The binder covered a surface of the phage ABA sandwich domain-containing protein from Novosphingobium resinovorum where a β-strand ran beside a group of helices. Aromatic and aliphatic side chains lay there among charged ones.

The target had this sequence: MPWNATSTQIAEALRTADAPSREIDDRIWRWVNEKQWGVKGWRYDLEEAPRYTESVDAALTLLPLCDTGERFDYVLEHINGGLTIGCQVGTNDPDAVVFGCNDASAISRACLVAHHREFGR

The starting design was a 63-residue minibinder: MEDIEEELEKYLKKASKDGPETYEFTINGITIRIRFGPKSPISDEEVERAMKLLRRIFRRLLR

Computed backbone of the complex, before any changes:
Amino acid sequence: MPWNATSTQIAEALRTADAPSREIDDRIWRWVNEKQWGVKGWRYDLEEAPRYTESVDAALTLLPLCDTGERFDYVLEHINGGLTIGCQVGTNDPDAVVFGCNDASAISRACLVAHHREFGR
Amino acid sequence: MEDIEEELEKYLKKASKDGPETYEFTINGITIRIRFGPKSPISDEEVERAMKLLRRIFRRLLR
């Protein structure tokens, strides 16, 4: 996955991942820096990416980037004998629910999908 | 905040006993829809996991 991956490319990686991934975390973090603070300056911090694919708290920081503020849909689904969280942001279309390999990944994916829906990228 | 959490916990426990349904409620302009997946009842452990996640979400969204 390219270092400058789009929200769609990152969301696809989240869809197919079977575990938390520091590569995906890094791509989300670089995407956040480009969208929220611009492309300049983020490199000089050299801070580790938040664990978006592992930590629910980190994944939830992505909600303001969606700028969808109106609705947060939270769907619980029981899959393969475990509880997997389906998420959607900024829509009430039940076919728009997305999943991930864990809660944090599902939330992260839902936020990236919502951002793409809002801004076309 | 604790009153909202108690209501959510009662709501999730009722939903786990009544089987697969979609429950929807709106708190502070944020809509939460809870749908239990087909084919399996939800265990107490799964309810507790969902409650932990909802508490984190509400702390962030309701401040």
């Amino acid at each position: 996955m390219p270092w400058n991956a789009t929200s769609t490319q990152i969301a696809e990686a989240l869809r197919t991942a079977d575990a938390p991934s520091r590569e995906i975390d890094d791509r989300i973090w670089r995407w956040v820096n480009e969208k929220q603070w611009g492309v300049k300056g983020w490199r000089y911090d050299l801070e580790e990416a938040p664990r978006y694919t592992e930590s629910v708290d980190a994944a939830l920081t992505l909600l303001p980037l969606c700028d969808t503020g109106e609705r947060f849909d939270y769907v619980l689904e029981h899959i393969n004998g475990g509880l997997t969280i389906g998420c959607q942001v900024g829509t009430n279309d039940p076919d728009a629910v997305v999943f991930g390999c864990n809660d944090a990944s599902a939330i992260s994916r839902a936020c990236l999908v919502a951002h793409h829906r809002e801004f076309g990228r | 905040m604790e009153d909202i959490e108690e209501e959510l916990e009662k709501y999730l426990k009722k939903a786990s006993k009544d089987g697969p349904e979609t429950y929807e409620f709106t708190i502070n302009g944020i809509t939460i829809r809870i749908r239990f997946g087909p084919k399996s009842p939800i265990s107490d452990e799964e309810v507790e996991r969902a409650m932990k996640l909802l508490r984190r979400i509400f702390r962030r969204l309701l401040r």

All structures and outcomes here came from prediction, not from measurement. Each mutant was made from the best design so far, called the reference, and compared with it.

The first mutant carried serine in place of Arg56, in the binder's second helix. The starting design had no reliably modelled position on the target, so the arginine had no assignable partners. The edit was predicted to be neutral. The binder's placement remained uncertain, leaving no contacts to interpret, and the starting design stayed the reference.

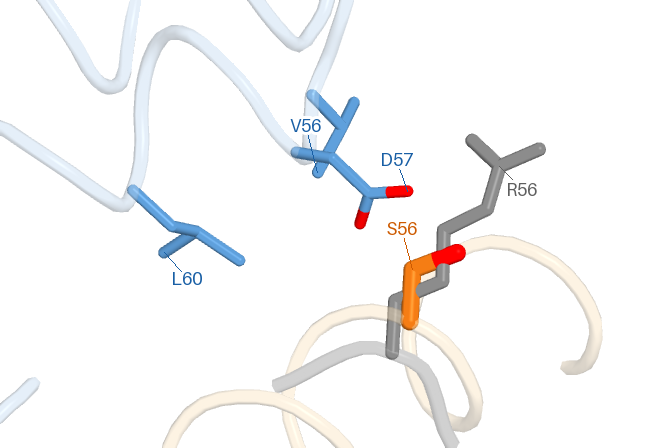
Serine (orange) in place of binder Arg56 (gray), with target Val56, Asp57 and Leu60 (blue). Dashes in these pictures mark polar contacts in a single prediction; some don't hold up in repeat predictions, and the text doesn't count them.

In the same helix, threonine was put in place of Leu53, whose partners were likewise unknown. This edit was predicted to be advantageous, and the mutant became the reference. The binder now took a well-defined position, with Thr53 resting against target Val56, Tyr74 and Asp103 and forming a hydrogen bond to the aspartate. Threonine offers both a methyl group and a hydroxyl, which probably suited this partly nonpolar, partly charged site.

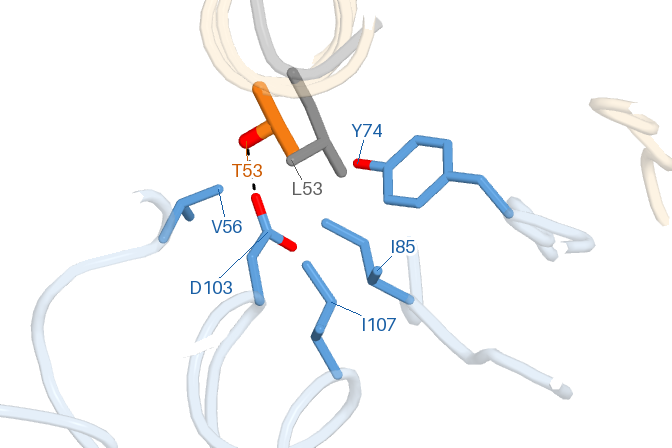
Threonine in place of binder Leu53, with target Val56, Tyr74, Ile85, Asp103 and Ile107.

Next came aspartate in place of Pro38, a binder loop residue with no consistent hold on the target. The change was computed to be favorable and was carried forward. Asp38 only grazed target Leu76, Glu77 and His78. Elsewhere, binder Glu46 gained a hydrogen bond to target His78, while binder Arg35 lost a salt bridge to target Glu77. Since proline restricts the backbone, its removal may have let the loop and its neighbors settle differently.

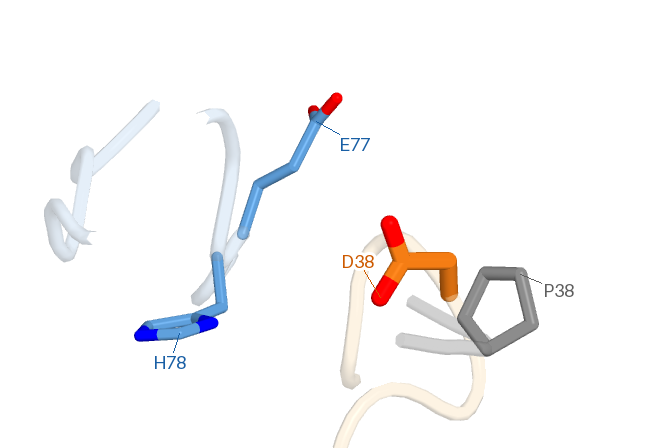
Aspartate in place of binder Pro38, beside target Glu77 and His78.

Phenylalanine was then tried in place of binder Thr53, which touched target Val56 and Tyr74 and hydrogen-bonded to Asp103. The edit was predicted to be damaging, so threonine stayed. The ring lay against target Val56, Tyr74 and Ile107 but no longer engaged Asp103. Added nonpolar surface apparently could not make up for the lost polar contact and the greater bulk.

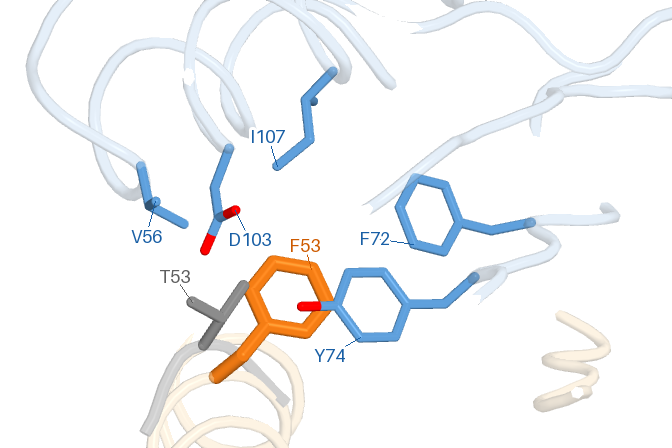
Phenylalanine in place of binder Thr53, with target Val56, Phe72, Tyr74, Asp103 and Ile107.

Another mutant had valine in place of Ile42, a binder loop residue that leaned on target His78. It was computed to be unfavorable and was set aside. Valine touched both His78 and Leu83 of the target, and binder Arg35 regained its salt bridge to target Glu77. However, binder Glu46 lost its hydrogen bond to target His78, and binder Arg33 stopped packing against target Asp73. These indirect losses may have outweighed the gains.

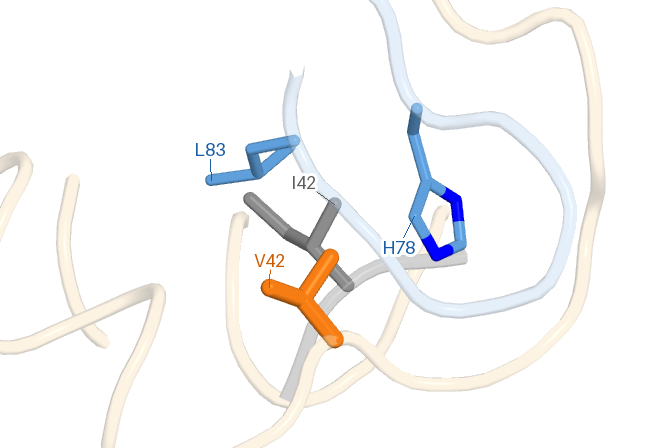
Valine in place of binder Ile42, near target His78 and Leu83.

Near the end of the binder's second helix, isoleucine was put in place of Leu61, which only brushed target Leu63. The swap was predicted to be tolerated, with no real gain, and the reference stood. Isoleucine made the same glancing contact, while binder Asp38 settled against target Glu77. So marginal a position probably had little means of distinguishing the two isomers.

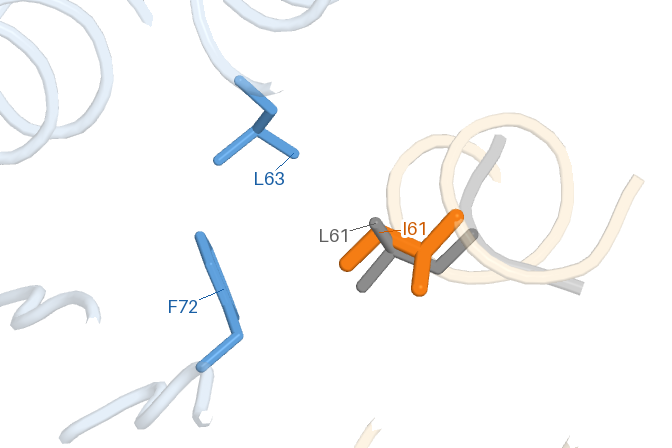
Isoleucine in place of binder Leu61, with target Leu63 and Phe72.

A double mutant carried tyrosine in place of both Thr31 and Glu46. Thr31, in the binder's second strand, made backbone hydrogen bonds with target Glu70 and Phe72; Glu46, in its second helix, hydrogen-bonded to target His78 and touched Leu83. Together the edits were predicted to be damaging, and neither was kept. Tyr31 lay against target Arg71 and Asp73 but lost the backbone bond to Glu70. Tyr46 lost the bond to target His78 and merely skimmed Gly81 and Leu83. Either loss could have been responsible.

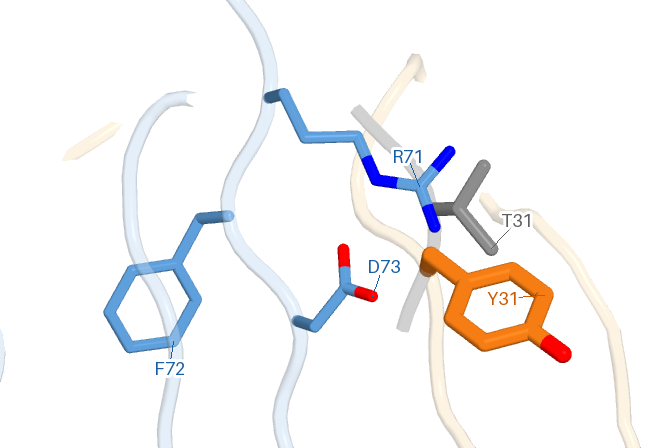
Tyrosine in place of binder Thr31, with target Arg71, Phe72 and Asp73 and the old binder overlaid on the new pose.

Leucine in place of binder Thr53 was combined with serine in place of Arg60, in the same helix. The threonine bonded to target Asp103 beside Val56 and Tyr74, and the arginine lay along target Leu60 and Thr61. This pair was computed to be unfavorable and was dropped. Leu53 touched target Val56, Tyr74, Ile85 and Asp103 without a hydrogen bond, while Ser60 scarcely reached target Leu60. Both edits removed plausible sources of stability, so the cost could not be assigned to one.

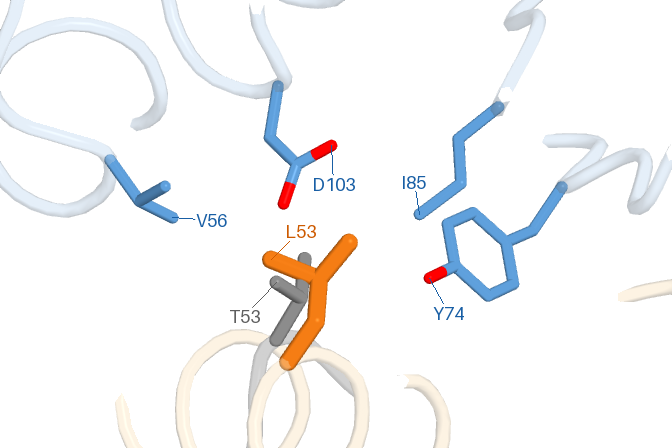
Leucine in place of binder Thr53, with target Val56, Tyr74, Ile85 and Asp103.

The next edit put leucine in place of Ile57, where the binder's second helix met target Leu60, Phe72 and Tyr74. Predicted to be advantageous, it gave a new reference. Leu57 kept only target Leu60 and Phe72 as partners, but contacts appeared elsewhere: binder Leu12 met target Leu76, binder Asp38 met target Glu77, and binder Gly29 made a backbone hydrogen bond with target Gly69. Leucine branches farther from the backbone and suits helices better than isoleucine, which may have improved the seating of the whole binder.

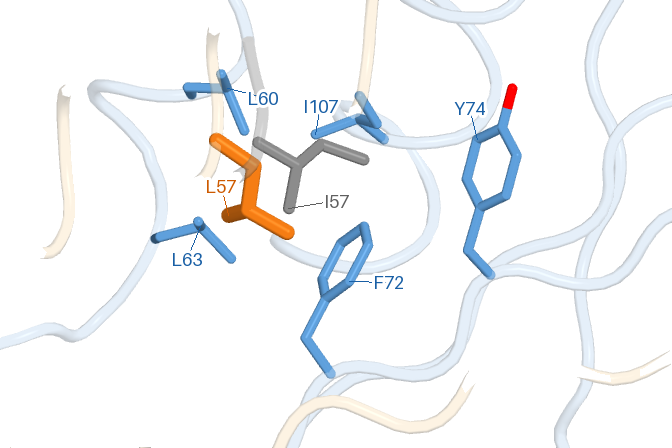
Leucine in place of binder Ile57, among target Leu60, Leu63, Phe72, Tyr74 and Ile107.

The binder's second strand then received tyrosine in place of Arg33 and valine in place of Ile34. Arg33 formed a salt bridge with target Asp73 but sat near the like charge of target Arg71; Ile34 lightly touched target Tyr74 and Leu76. The combination was computed to be favorable, and both edits entered the reference. Tyr33 lay across target Arg71 and Asp73, preserving the backbone bonds to Phe72 and Tyr74. Val34 packed against target Tyr74, and binder Ile32 against target Phe72, although some contacts elsewhere lapsed, including the backbone bond of binder Gly29. Relief of charge repulsion, closer strand packing or both could explain the gain.

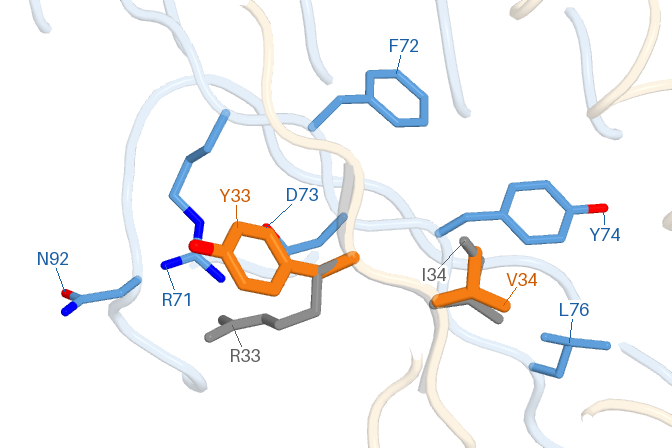
Tyrosine and valine in place of binder Arg33 and Ile34, with target Arg71, Phe72, Asp73, Tyr74, Leu76 and Asn92.

Methionine was tested in place of binder Arg56, which now rested on target Val56 and formed a salt bridge with Asp57. The edit was predicted to be tolerated, leaving the reference unchanged. Methionine kept the contact with target Val56, and binder Arg60 took over the salt bridge to target Asp57, a handover that may have offset the loss.

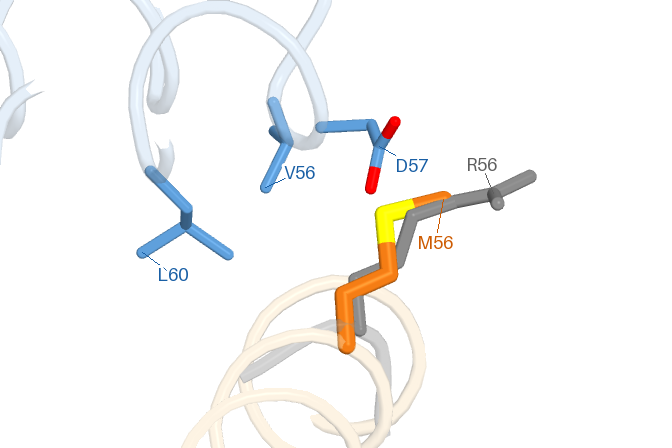
Methionine in place of binder Arg56, with target Val56, Asp57 and Leu60.

A further mutant had serine in place of binder Thr53, the neighbor of target Val56, Tyr74 and Asp103. It was predicted to be severely damaging and was discarded. Serine hydrogen-bonded to both Tyr74 and Asp103 of the target but no longer packed against Val56 or Tyr74, and binder Ala50 also lost contact with that tyrosine. A hydroxyl alone thus seemed insufficient; threonine's methyl group probably supplied important packing.

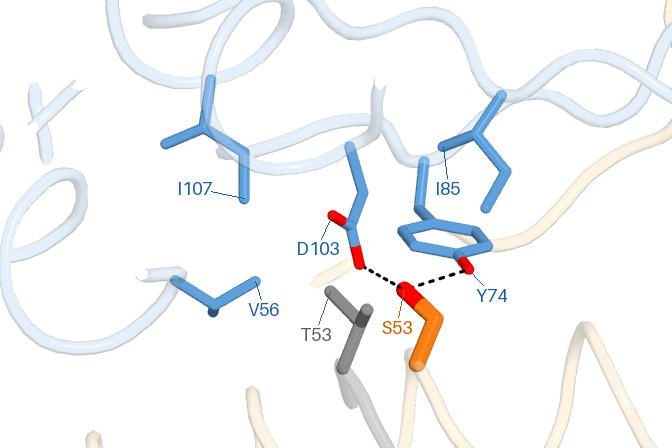
Serine in place of binder Thr53, with target Val56, Tyr74, Ile85, Asp103 and Ile107.

Isoleucine in place of binder Thr53 substituted an ethyl group for the hydroxyl that bonded to target Asp103. The result was computed to be strongly unfavorable, and threonine remained. Isoleucine still touched target Val56, Tyr74 and Asp103, but its side chain could form no hydrogen bond. Taken with the serine mutant, this suggested that the site needed compact packing and a polar group together.

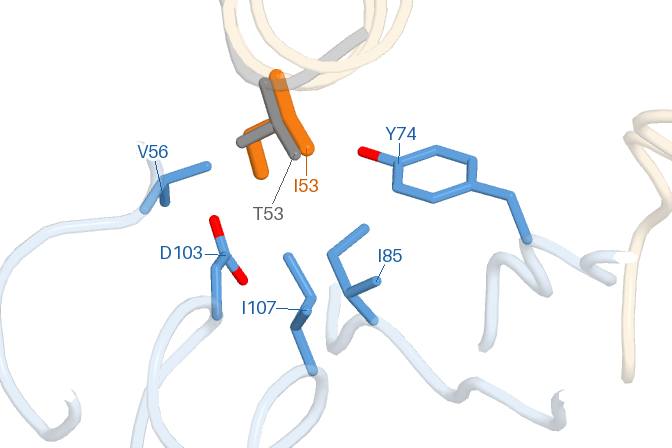
Isoleucine in place of binder Thr53, among target Val56, Tyr74, Ile85, Asp103 and Ile107.

One residue along the binder helix, proline was put in place of Leu54, which lay against target Tyr74. This mutant was predicted to be highly damaging and was not kept. The binder could no longer be placed with confidence. Proline lacks the backbone hydrogen needed for helical bonding, so it probably distorted the helix as well as removing the leucine contact.

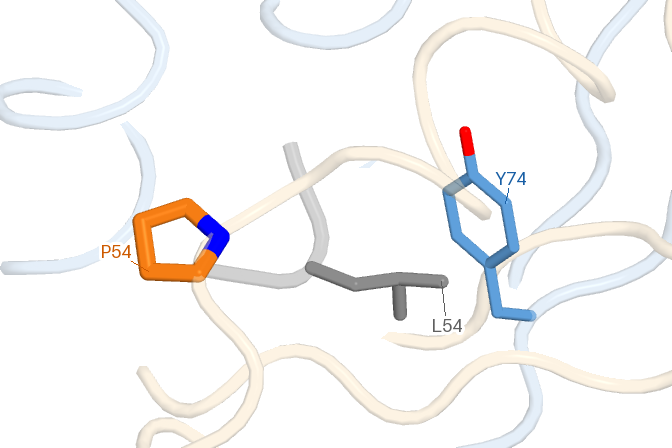
Proline in place of binder Leu54, with target Tyr74 and the mutant overlaid on the earlier design's pose.

Tryptophan was introduced in place of binder Leu57, which sat against target Leu60 and Phe72. The edit was computed to be very unfavorable, and leucine was retained. The indole kept both partners and also reached target Leu63, Cys87 and Ile107. Binder Gly29 and Ile30 gained contacts too, but binder Ala50 parted from target Tyr74. The added contacts did not explain the outcome; perhaps the large ring wedged the helix out of its preferred position.

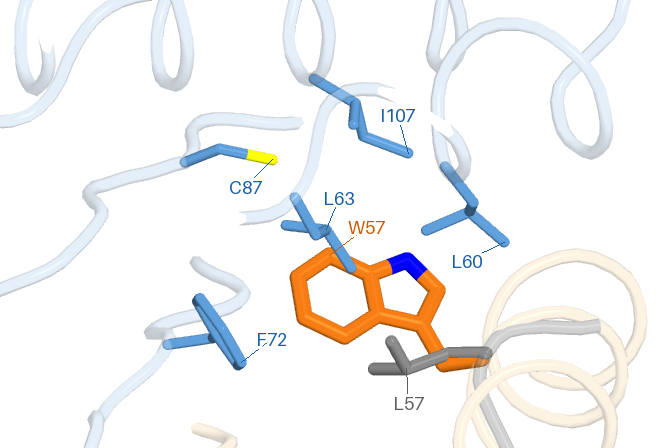
Tryptophan in place of binder Leu57, with target Leu60, Leu63, Phe72, Cys87 and Ile107.

The following mutant carried tyrosine in place of binder Thr53, at its junction with target Val56, Tyr74 and Asp103. It was predicted to be severely damaging, and the reference held. No dependable arrangement of the complex emerged. Tyrosine has a hydroxyl, but at the far end of a ring that was probably too large for this site.

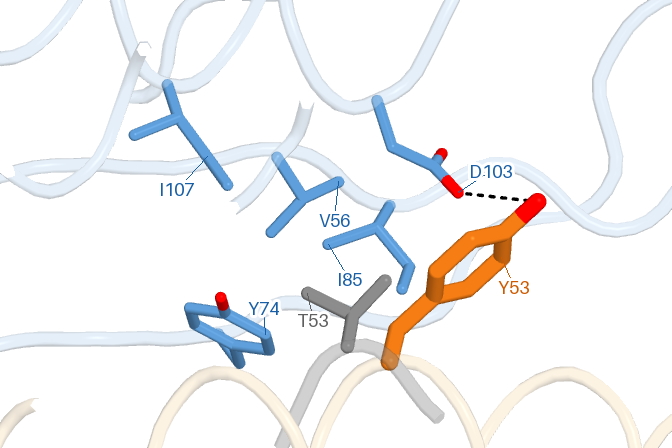
Tyrosine in place of binder Thr53, with target Val56, Tyr74, Ile85, Asp103 and Ile107.

Asparagine was then put in place of binder Leu54, a packing partner of target Tyr74. Computed to be strongly unfavorable, the edit was left behind. The binder again lacked a well-defined position. Asparagine is close to leucine in size but polar and less suited to helices, so both replacements here pointed to a need for a nonpolar, helix-forming residue.

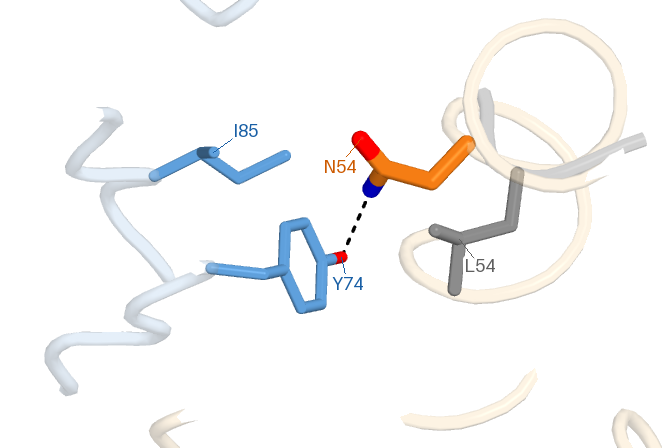
Asparagine in place of binder Leu54, near target Tyr74 and Ile85.

Glycine was put in place of Asp38, the binder loop residue that now touched target Glu77 and His78 and hydrogen-bonded to the His78 backbone. This was predicted to be highly damaging and was not kept. Glycine only grazed target Leu76; lost side-chain contacts and a looser loop were the likely costs.

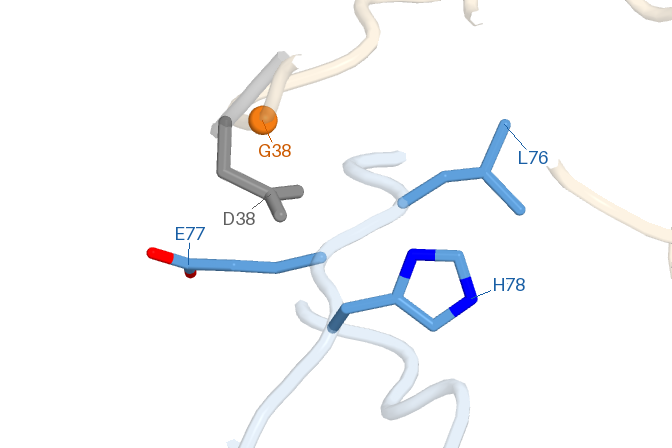
Glycine in place of binder Asp38, with target Leu76, Glu77 and His78.

In the binder's second strand, threonine was tried in place of Phe36, whose ring rested on target Leu76. The change was predicted to be damaging, and phenylalanine stayed. Threonine made only faint contact with that leucine, probably because it was too short to cover the same nonpolar surface.

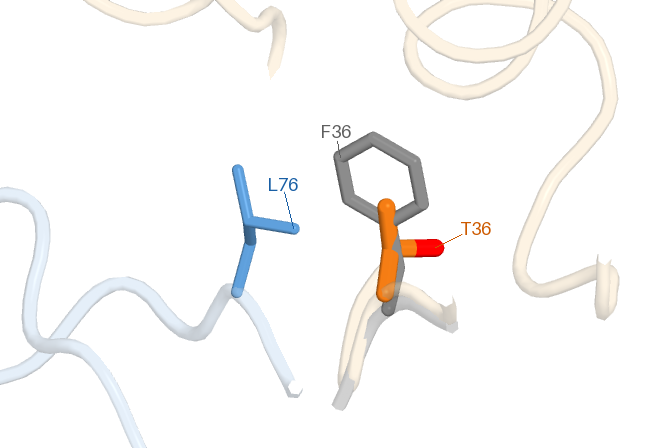
Threonine in place of binder Phe36, beside target Leu76.

The best design overall carried Tyr33, Val34, Asp38, Thr53 and Leu57, and was computed to be far more favorable than the start: MEDIEEELEKYLKKASKDGPETYEFTINGITIYVRFGDKSPISDEEVERAMKTLRRLFRRLLR

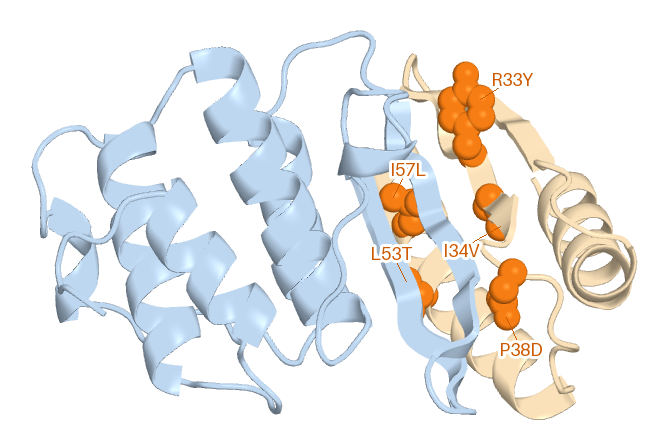
The final complex, with the target pale blue, the binder pale orange and side chains that differ from the start as orange spheres.

For this target, the predictions favored a binder that paired its backbone, from Thr31 to Gly37, with target Glu70, Phe72, Tyr74 and Leu76. Along that stretch they favored Tyr33 and Val34 together, and a large nonpolar residue at position 36 over target Leu76. Polar side chains at binder positions 38 and 46 supplied hydrogen bonds to target His78. In the binder helix, the predictions favored threonine at 53, small enough to fit against target Val56 and Tyr74 while bonding to Asp103, and leucines at 54 and 57 against target Tyr74, Leu60 and Phe72. They disfavored glycine at binder position 38, any larger or smaller residue tried at 53, polar or helix-breaking residues at 54, and a bulky ring at 57, even when it touched more of the target.